# Nanobody mutations against a HicA family toxin

The target is a bacterial addiction module toxin of the HicA family.

Target sequence: MPRLPVINHKKLEKVLKNLGFEEIRQKGSHAFFKRFSDGKTTVVPKHNGDLGKGLLRKILNEIDLSIGELEKRLRK

Starting nanobody, numbered sequentially along the chain: EVQLVESGGGLVQPGGSLRLSCAASGGTISDDYVGWFRQAPGKEREFVAAIDPSEGYKAYADSVKGRFTISADNSKNTAYLQMNSLKPEDTAVYYCAKDDGKTWKDWGQGTLVTVSS

Co-folded model of the target and the binder:
């Protein structure tokens, strides 16, 4: 059973940028990302420490990214 | 439901310029992003440029940066795409669309741009 990786916001943001997302604004500690090719949007908090599991799952669902694909992108 | 109508396409020589318009009715352009896309024969539709008319953030595909400029006039409910230094590879049907925060919707019928000697 694949497990959701434990990552911080910096690692997730790098994956988002490699997938074509760009940071369009930041409100407080929350960075808003958008991929203009399909219009998808997600929000990443820039708090210290690892992202919560529920939040990471929500983000993956919003951008339609599987856990396996996330792990593949993290190995870069 | 927002309806978008593109205009301003035509035949132009390489190095020339055109300005496309995307006029909206049945809603405002200022709620979310307005974007331009293009589709050349035998190719998939591709992103060209987008603007958030309320915040002014602009995004461009790498292939058009420095040559194309997107703008909006909220009082006329219209977005514009100024296309300079046109190349034959810019030949396509250009579509505008309005974002709903999750996906592009409300596509126009398109306007043809042909860049040819």
């Amino acid at each position: 059973m694949p497990r959701l990786p434990v990552i911080n916001h910096k690692k997730l943001e790098k994956v988002l940028k490699n997938l074509g997302f760009e940071e369009i604004r930041q409100k407080g500690s929350h960075a808003f990302f958008k991929r203009f090719s399909d219009g998808k949007t997600t929000v990443v908090p820039k708090h210290n420490g690892d992202l919560g599991k529920g939040l990471l799952r929500k983000i993956l669902n919003e951008i339609d990214l599987s856990i396996g694909e996330l792990e593949k992108r993290l190995r870069k | 439901e927002v309806q978008l109508v593109e205009s301003g396409g035509g035949l132009v020589q390489p190095g020339g310029s055109l300005r496309l318009s995307c006029a909206a009715s049945g809603g405002t352009i200022s709620d979310d992003y307005v974007g331009w896309f293009r589709q050349a024969p035998g190719k998939e539709r591709e992103f060209v440029a987008a603007i958030d008319p309320s915040e002014g953030y602009k995004a461009y595909a790498d292939s058009v940066k420095g040559r194309f400029t997107i703008s909006a006039d909220n009082s006329k409910n219209t977005a514009y795409l100024q296309m300079n230094s046109l190349k034959p590879e810019d030949t396509a049907v250009y579509y505008c669309a309005k974002d709903d925060g999750k996906t592009w919707k409300d596509w126009g019928q398109g306007t043809l741009v042909t860049v040819s000697s």

All structures and binding changes here are computed from predicted interfaces, not measured.

## G101L+K102Y

In the nanobody's CDR3, Gly101 makes a backbone hydrogen bond to target Thr41, while Lys102 grazes target Asp38, Gly39 and Lys40. The mutant ranks lower than the starting design, which remains the current lead. Both new residues keep these contacts, and binder Glu55 gains a salt bridge to target Arg25, so the contacts leave the decline unexplained.

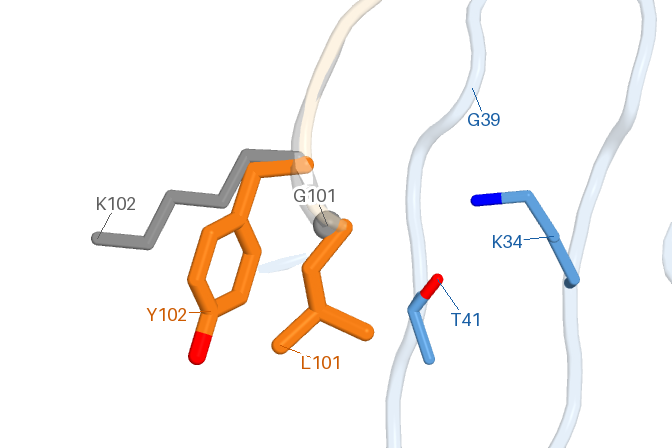
G101L+K102Y near target Lys34, Gly39 and Thr41, with old side chains gray, new ones orange and target residues blue. Here and below, any dashes link polar atoms that lie close in one sampled model; the text counts only contacts that most of the models share.

## K102R+W104I

Lys102 is mutated alongside Trp104, a CDR3 residue that hydrogen-bonds to the backbone of target Phe36 and lies against Asp38 and Gly39. This pair is expected to reduce affinity sharply. No reliable binding mode emerges. Isoleucine lacks tryptophan's broad ring and NH donor, a plausible cause, although Arg102 may contribute.

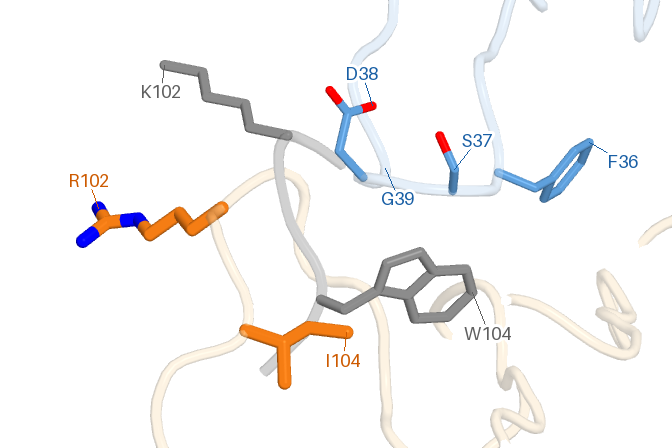
W104I+K102R laid onto the earlier design's pose, beside target Phe36, Ser37, Asp38 and Gly39.

## A59M+D99E

Ala59 in CDR2 touches target Phe36, and Asp99 in CDR3 forms a salt bridge with target Lys34. Lengthening both is expected to hurt badly. The model cannot place the mutant with confidence. Methionine may crowd Phe36, or glutamate may hold its charge too far out.

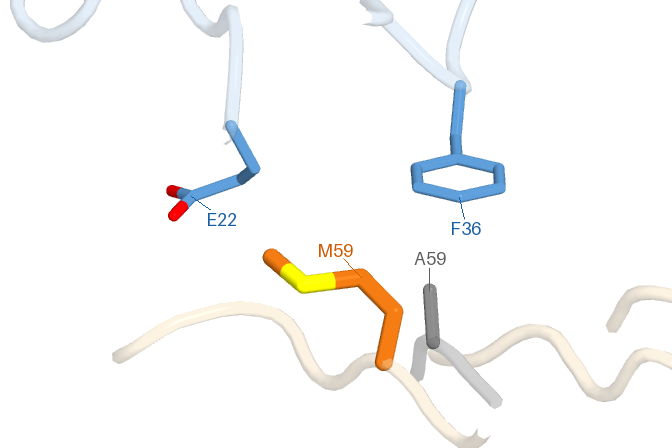
A59M with target Glu22 and Phe36.

## G101Y+W104Y

Tyrosines replace Gly101, the backbone partner of target Thr41, and Trp104, which lies along the target's Phe36–Gly39 stretch. The mutant ranks far lower, and its pose is uncertain. Tyrosine may not reproduce tryptophan's hydrogen-bond geometry, or a ring may not fit where glycine sits.

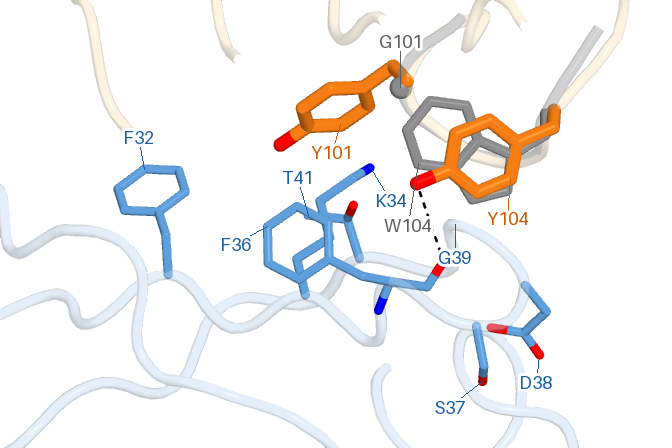
W104Y+G101Y among target Phe32, Lys34, Phe36, Ser37, Asp38, Gly39 and Thr41.

## Y33T+T103I

Tyr33 in CDR1 rests against target Ile24, Lys34 and Phe36, whereas Thr103 in CDR3 only brushes target Asp38 and Gly39. A large drop in affinity is expected. With no dependable complex to inspect, the lost ring is the likelier suspect, since threonine is probably too short to cover the same surface.

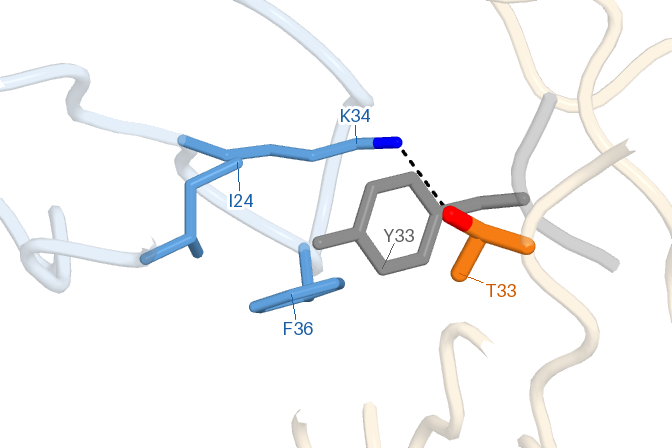
Y33T beside target Ile24, Lys34 and Phe36.

## A50T+A59F

Both CDR2 alanines touch target Phe36. Enlarging them together is expected to hurt severely, and no convincing pose is found. Their methyl groups probably leave room for the target's ring, which larger side chains could take away.

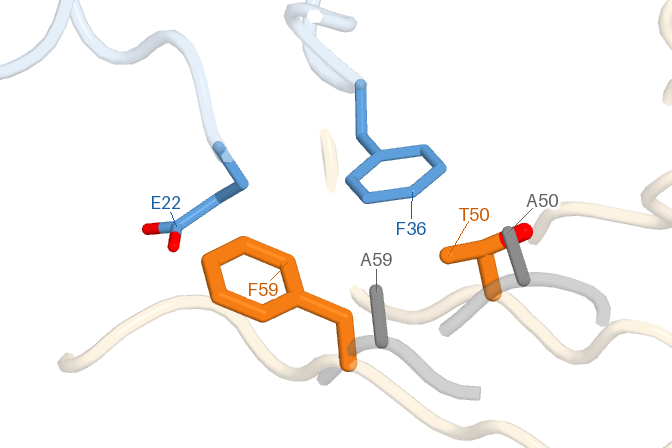
A59F+A50T near target Glu22 and Phe36.

## D99W+W104S

These CDR3 mutations replace the aspartate paired with target Lys34 and the tryptophan bonded to the target's Phe36 backbone. The result ranks far below the current lead. Its placement is unresolved, and losing either the charge or the ring at 104 could be responsible.

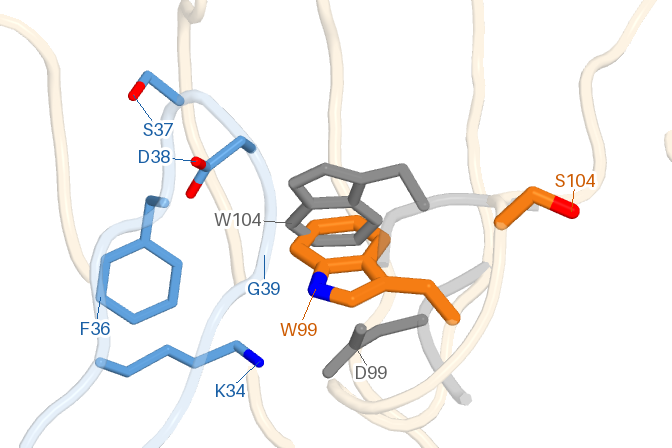
D99W+W104S laid onto the earlier design's pose, with target Lys34, Phe36, Ser37, Asp38 and Gly39.

## Y57V+D99S

Tyr57 in CDR2 hydrogen-bonds to target Glu22 and lies against Glu22, Ile24 and Phe36, while Asp99 pairs with target Lys34. The substitutions are expected to reduce affinity greatly. The model settles on no trustworthy arrangement. Valine lacks tyrosine's reach and hydroxyl, and serine lacks aspartate's charge, so either could matter.

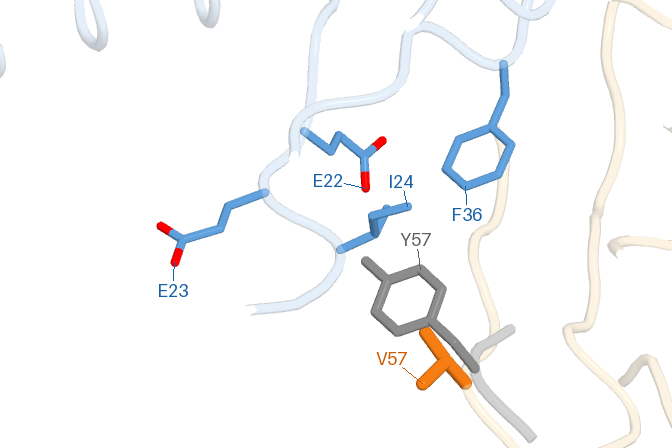
Y57V with target Glu22, Glu23, Ile24 and Phe36.

## D100S

Asp100 in CDR3 has no persistent contact with the target. The mutant ranks about level with the current lead and is not kept. Serine makes no lasting contact either, suggesting that this charge, unlike its neighbor's, has no partner to lose.

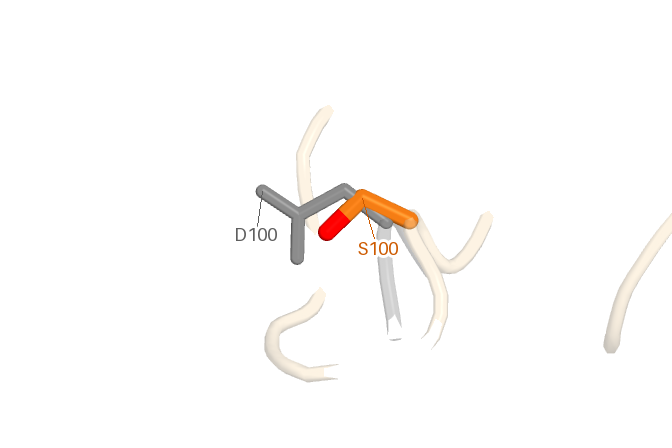
D100S, with no target residue close enough to draw.

## Y33R

Here Tyr33, which covers target Ile24, Lys34 and Phe36, changes alone. Arginine is expected to hurt a great deal. No credible pose results, perhaps because a positive charge suits neither the hydrophobic patch nor the nearby lysine.

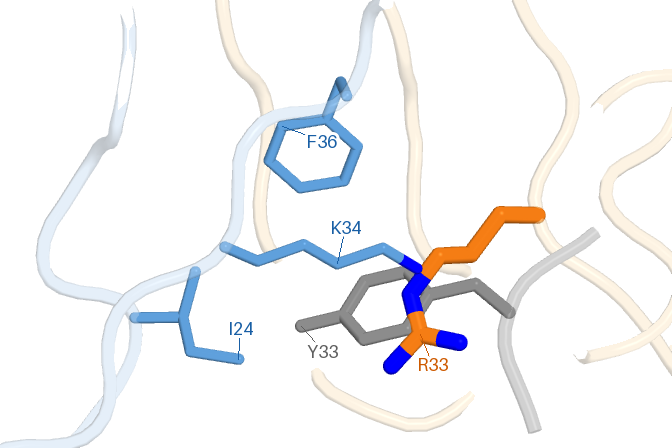
Y33R next to target Ile24, Lys34 and Phe36.

## Y33F

This mutation removes only the hydroxyl from the ring facing target Ile24, Lys34 and Phe36. It is expected to enhance affinity, and the mutant becomes the current lead. Phe33 touches the same residues. The hydroxyl had no predicted hydrogen bond to the target, so removing it may avoid the cost of burying an unpaired polar group.

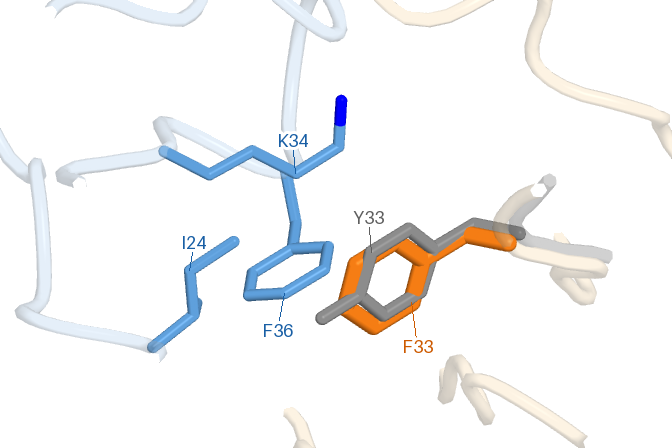
Y33F against target Ile24, Lys34 and Phe36.

## E55L

In the current lead, Glu55 of CDR2 forms a salt bridge with target Arg25. Leucine leaves expected affinity essentially unchanged, and the lead stays. Leu55 rests against Arg25, so nonpolar contact may be compensating for the lost charge pair.

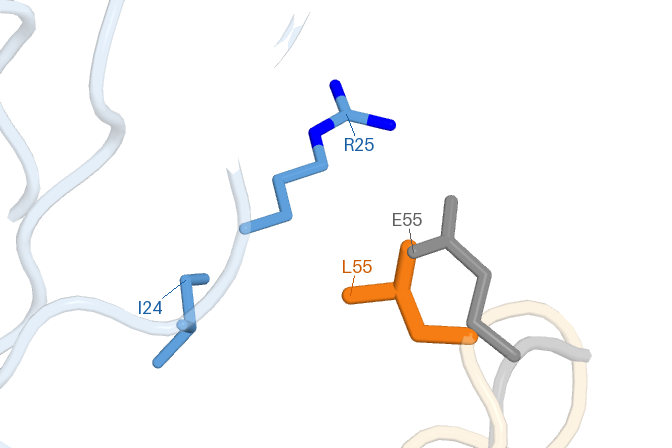
E55L near target Ile24 and Arg25.

## F33L+G101A

Phe33 contacts target Ile24, Lys34 and Phe36, and Gly101 bonds through its backbone to target Thr41. This mutant ranks much lower. Ala101 keeps the bond, but Leu33 no longer reaches Ile24, and binder Tyr57 loses its packing against target Glu22. Leucine seems to fill the patch less well than a ring, though the alanine may share the blame.

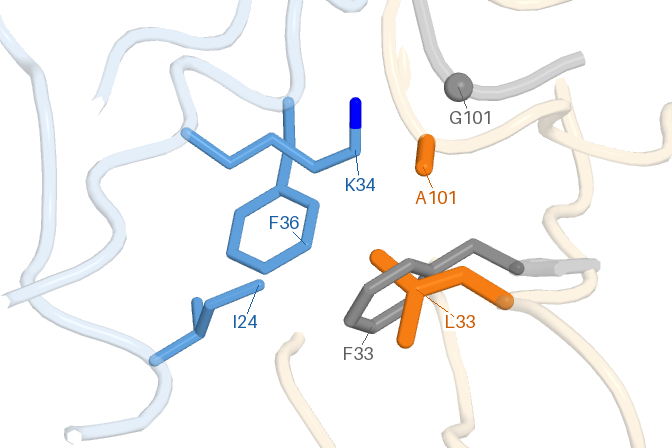
F33L+G101A with target Ile24, Lys34 and Phe36.

## D32G+E55L

Asp32 in CDR1 makes no steady contact with the target, and Glu55 pairs with target Arg25. Together the mutations are expected to help, and both join Y33F in the current lead. Gly32 also stays out of contact, while Leu55 just skims target Ile24 and Arg25, so the contacts do not explain the gain. Since E55L alone is neutral, D32G probably contributes, perhaps by letting the loop adjust beside Phe33, but it is not tested alone.

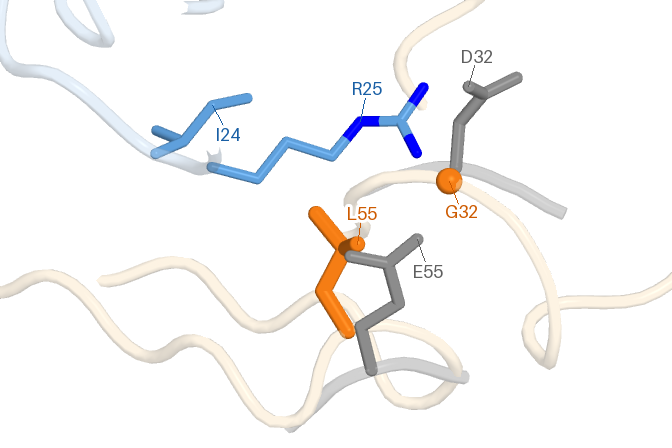
E55L+D32G with target Ile24 and Arg25.

## K58R

Lys58 lies between Tyr57 and Ala59 in CDR2 but has no stable target contact. The ranking hardly moves, and the mutation is not retained. Arginine keeps the charge and likewise finds no partner.

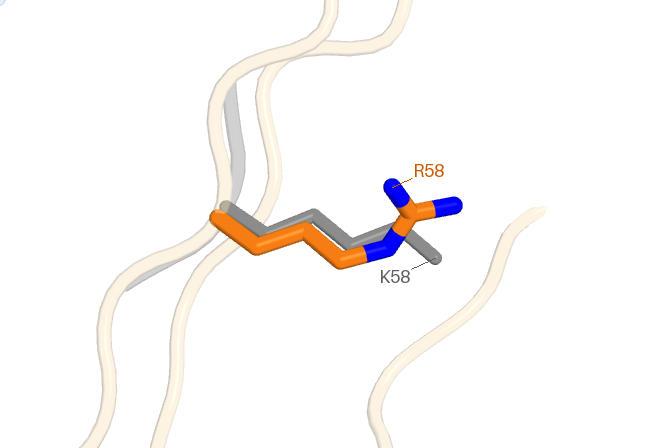
K58R, with no target residue near enough to show.

## A50M

Ala50 touches target Phe36. Methionine here is expected to reduce affinity drastically, and the complex cannot be modelled with confidence. Because this mutation stands alone, it strengthens the inference that position 50 must stay small to admit the target's ring.

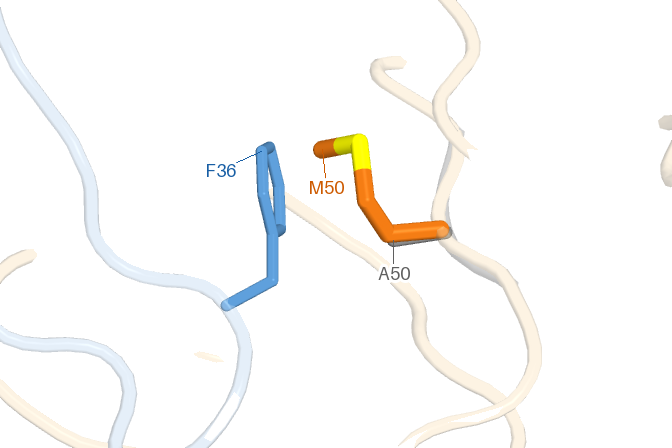
A50M laid onto the earlier design's pose, beside target Phe36.

## T28S+S54E

Neither Thr28 in CDR1 nor Ser54 in CDR2 engages the target consistently. The pair is expected to make little difference and is left out. The new residues also lack steady contacts, as would fit positions outside the interface.

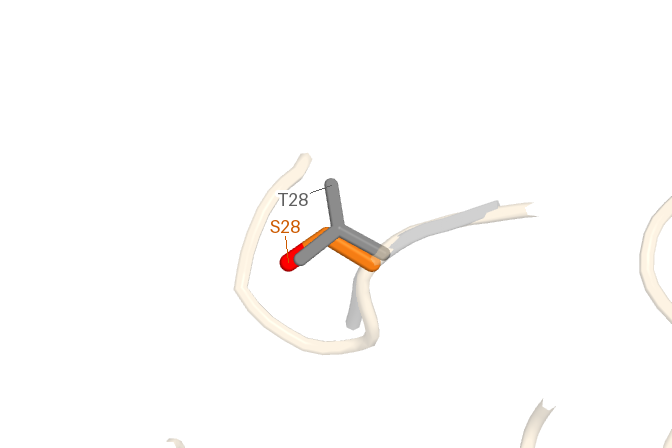
T28S, with no target residue within drawing range.

## D99Q

Asp99, the salt-bridge partner of target Lys34, becomes a neutral amide. The mutant ranks far lower, leaving the current lead in place. Gln99 hydrogen-bonds to Lys34 and the backbone of target Gly39, and binder Tyr57 gains a bond to the backbone of target Glu23. However, the salt bridge and the bond from binder Gly101 to target Thr41 disappear. With the paired glutamate, tryptophan and serine mutants, this suggests that both aspartate's charge and its short reach matter.

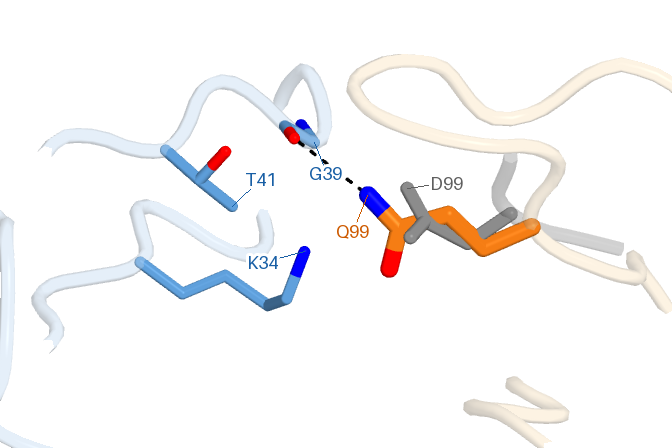
D99Q with target Lys34, Gly39 and Thr41.

## What the predictions favor

The best design is D32G+Y33F+E55L. It ranks far higher than the starting nanobody, and its predicted interface is moderately confident.

Final sequence: EVQLVESGGGLVQPGGSLRLSCAASGGTISDGFVGWFRQAPGKEREFVAAIDPSLGYKAYADSVKGRFTISADNSKNTAYLQMNSLKPEDTAVYYCAKDDGKTWKDWGQGTLVTVSS

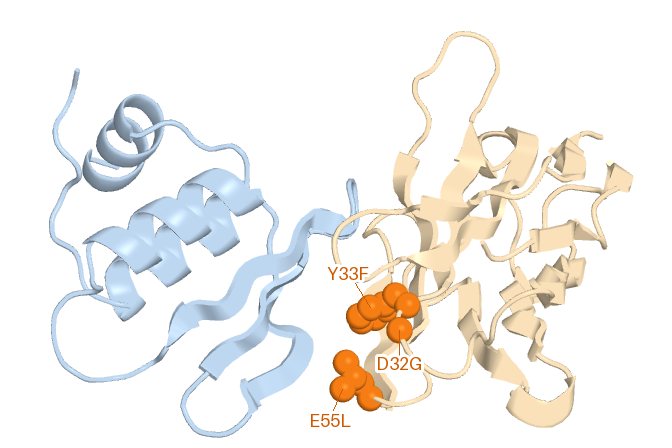
The final complex, with the target pale blue, the binder pale orange and side chains that differ from the start as orange spheres.

The predictions favor a binder built around target Phe36, enclosed by the aromatic Phe33, framework Phe47 and Tyr57 and by the small Ala50 and Ala59. Position 33 does best as a nonpolar ring that also covers target Ile24 and Lys34, while Tyr57 adds a hydrogen bond to target Glu22.

In CDR3, they favor Asp99 opposite target Lys34, Gly101 bonding through its backbone to target Thr41, and Trp104 along the target loop that begins at Phe36. The case for keeping positions 57, 59, 101 and 104 rests on contacts and paired mutations, and Phe47 is never varied.

The changes to avoid are bulk at 50, a positive charge or loss of the ring at 33, and replacement of Asp99. Positions 28, 54, 55, 58 and 100 tolerate the substitutions tried, and glycine at 32 is favored in combination with Leu55.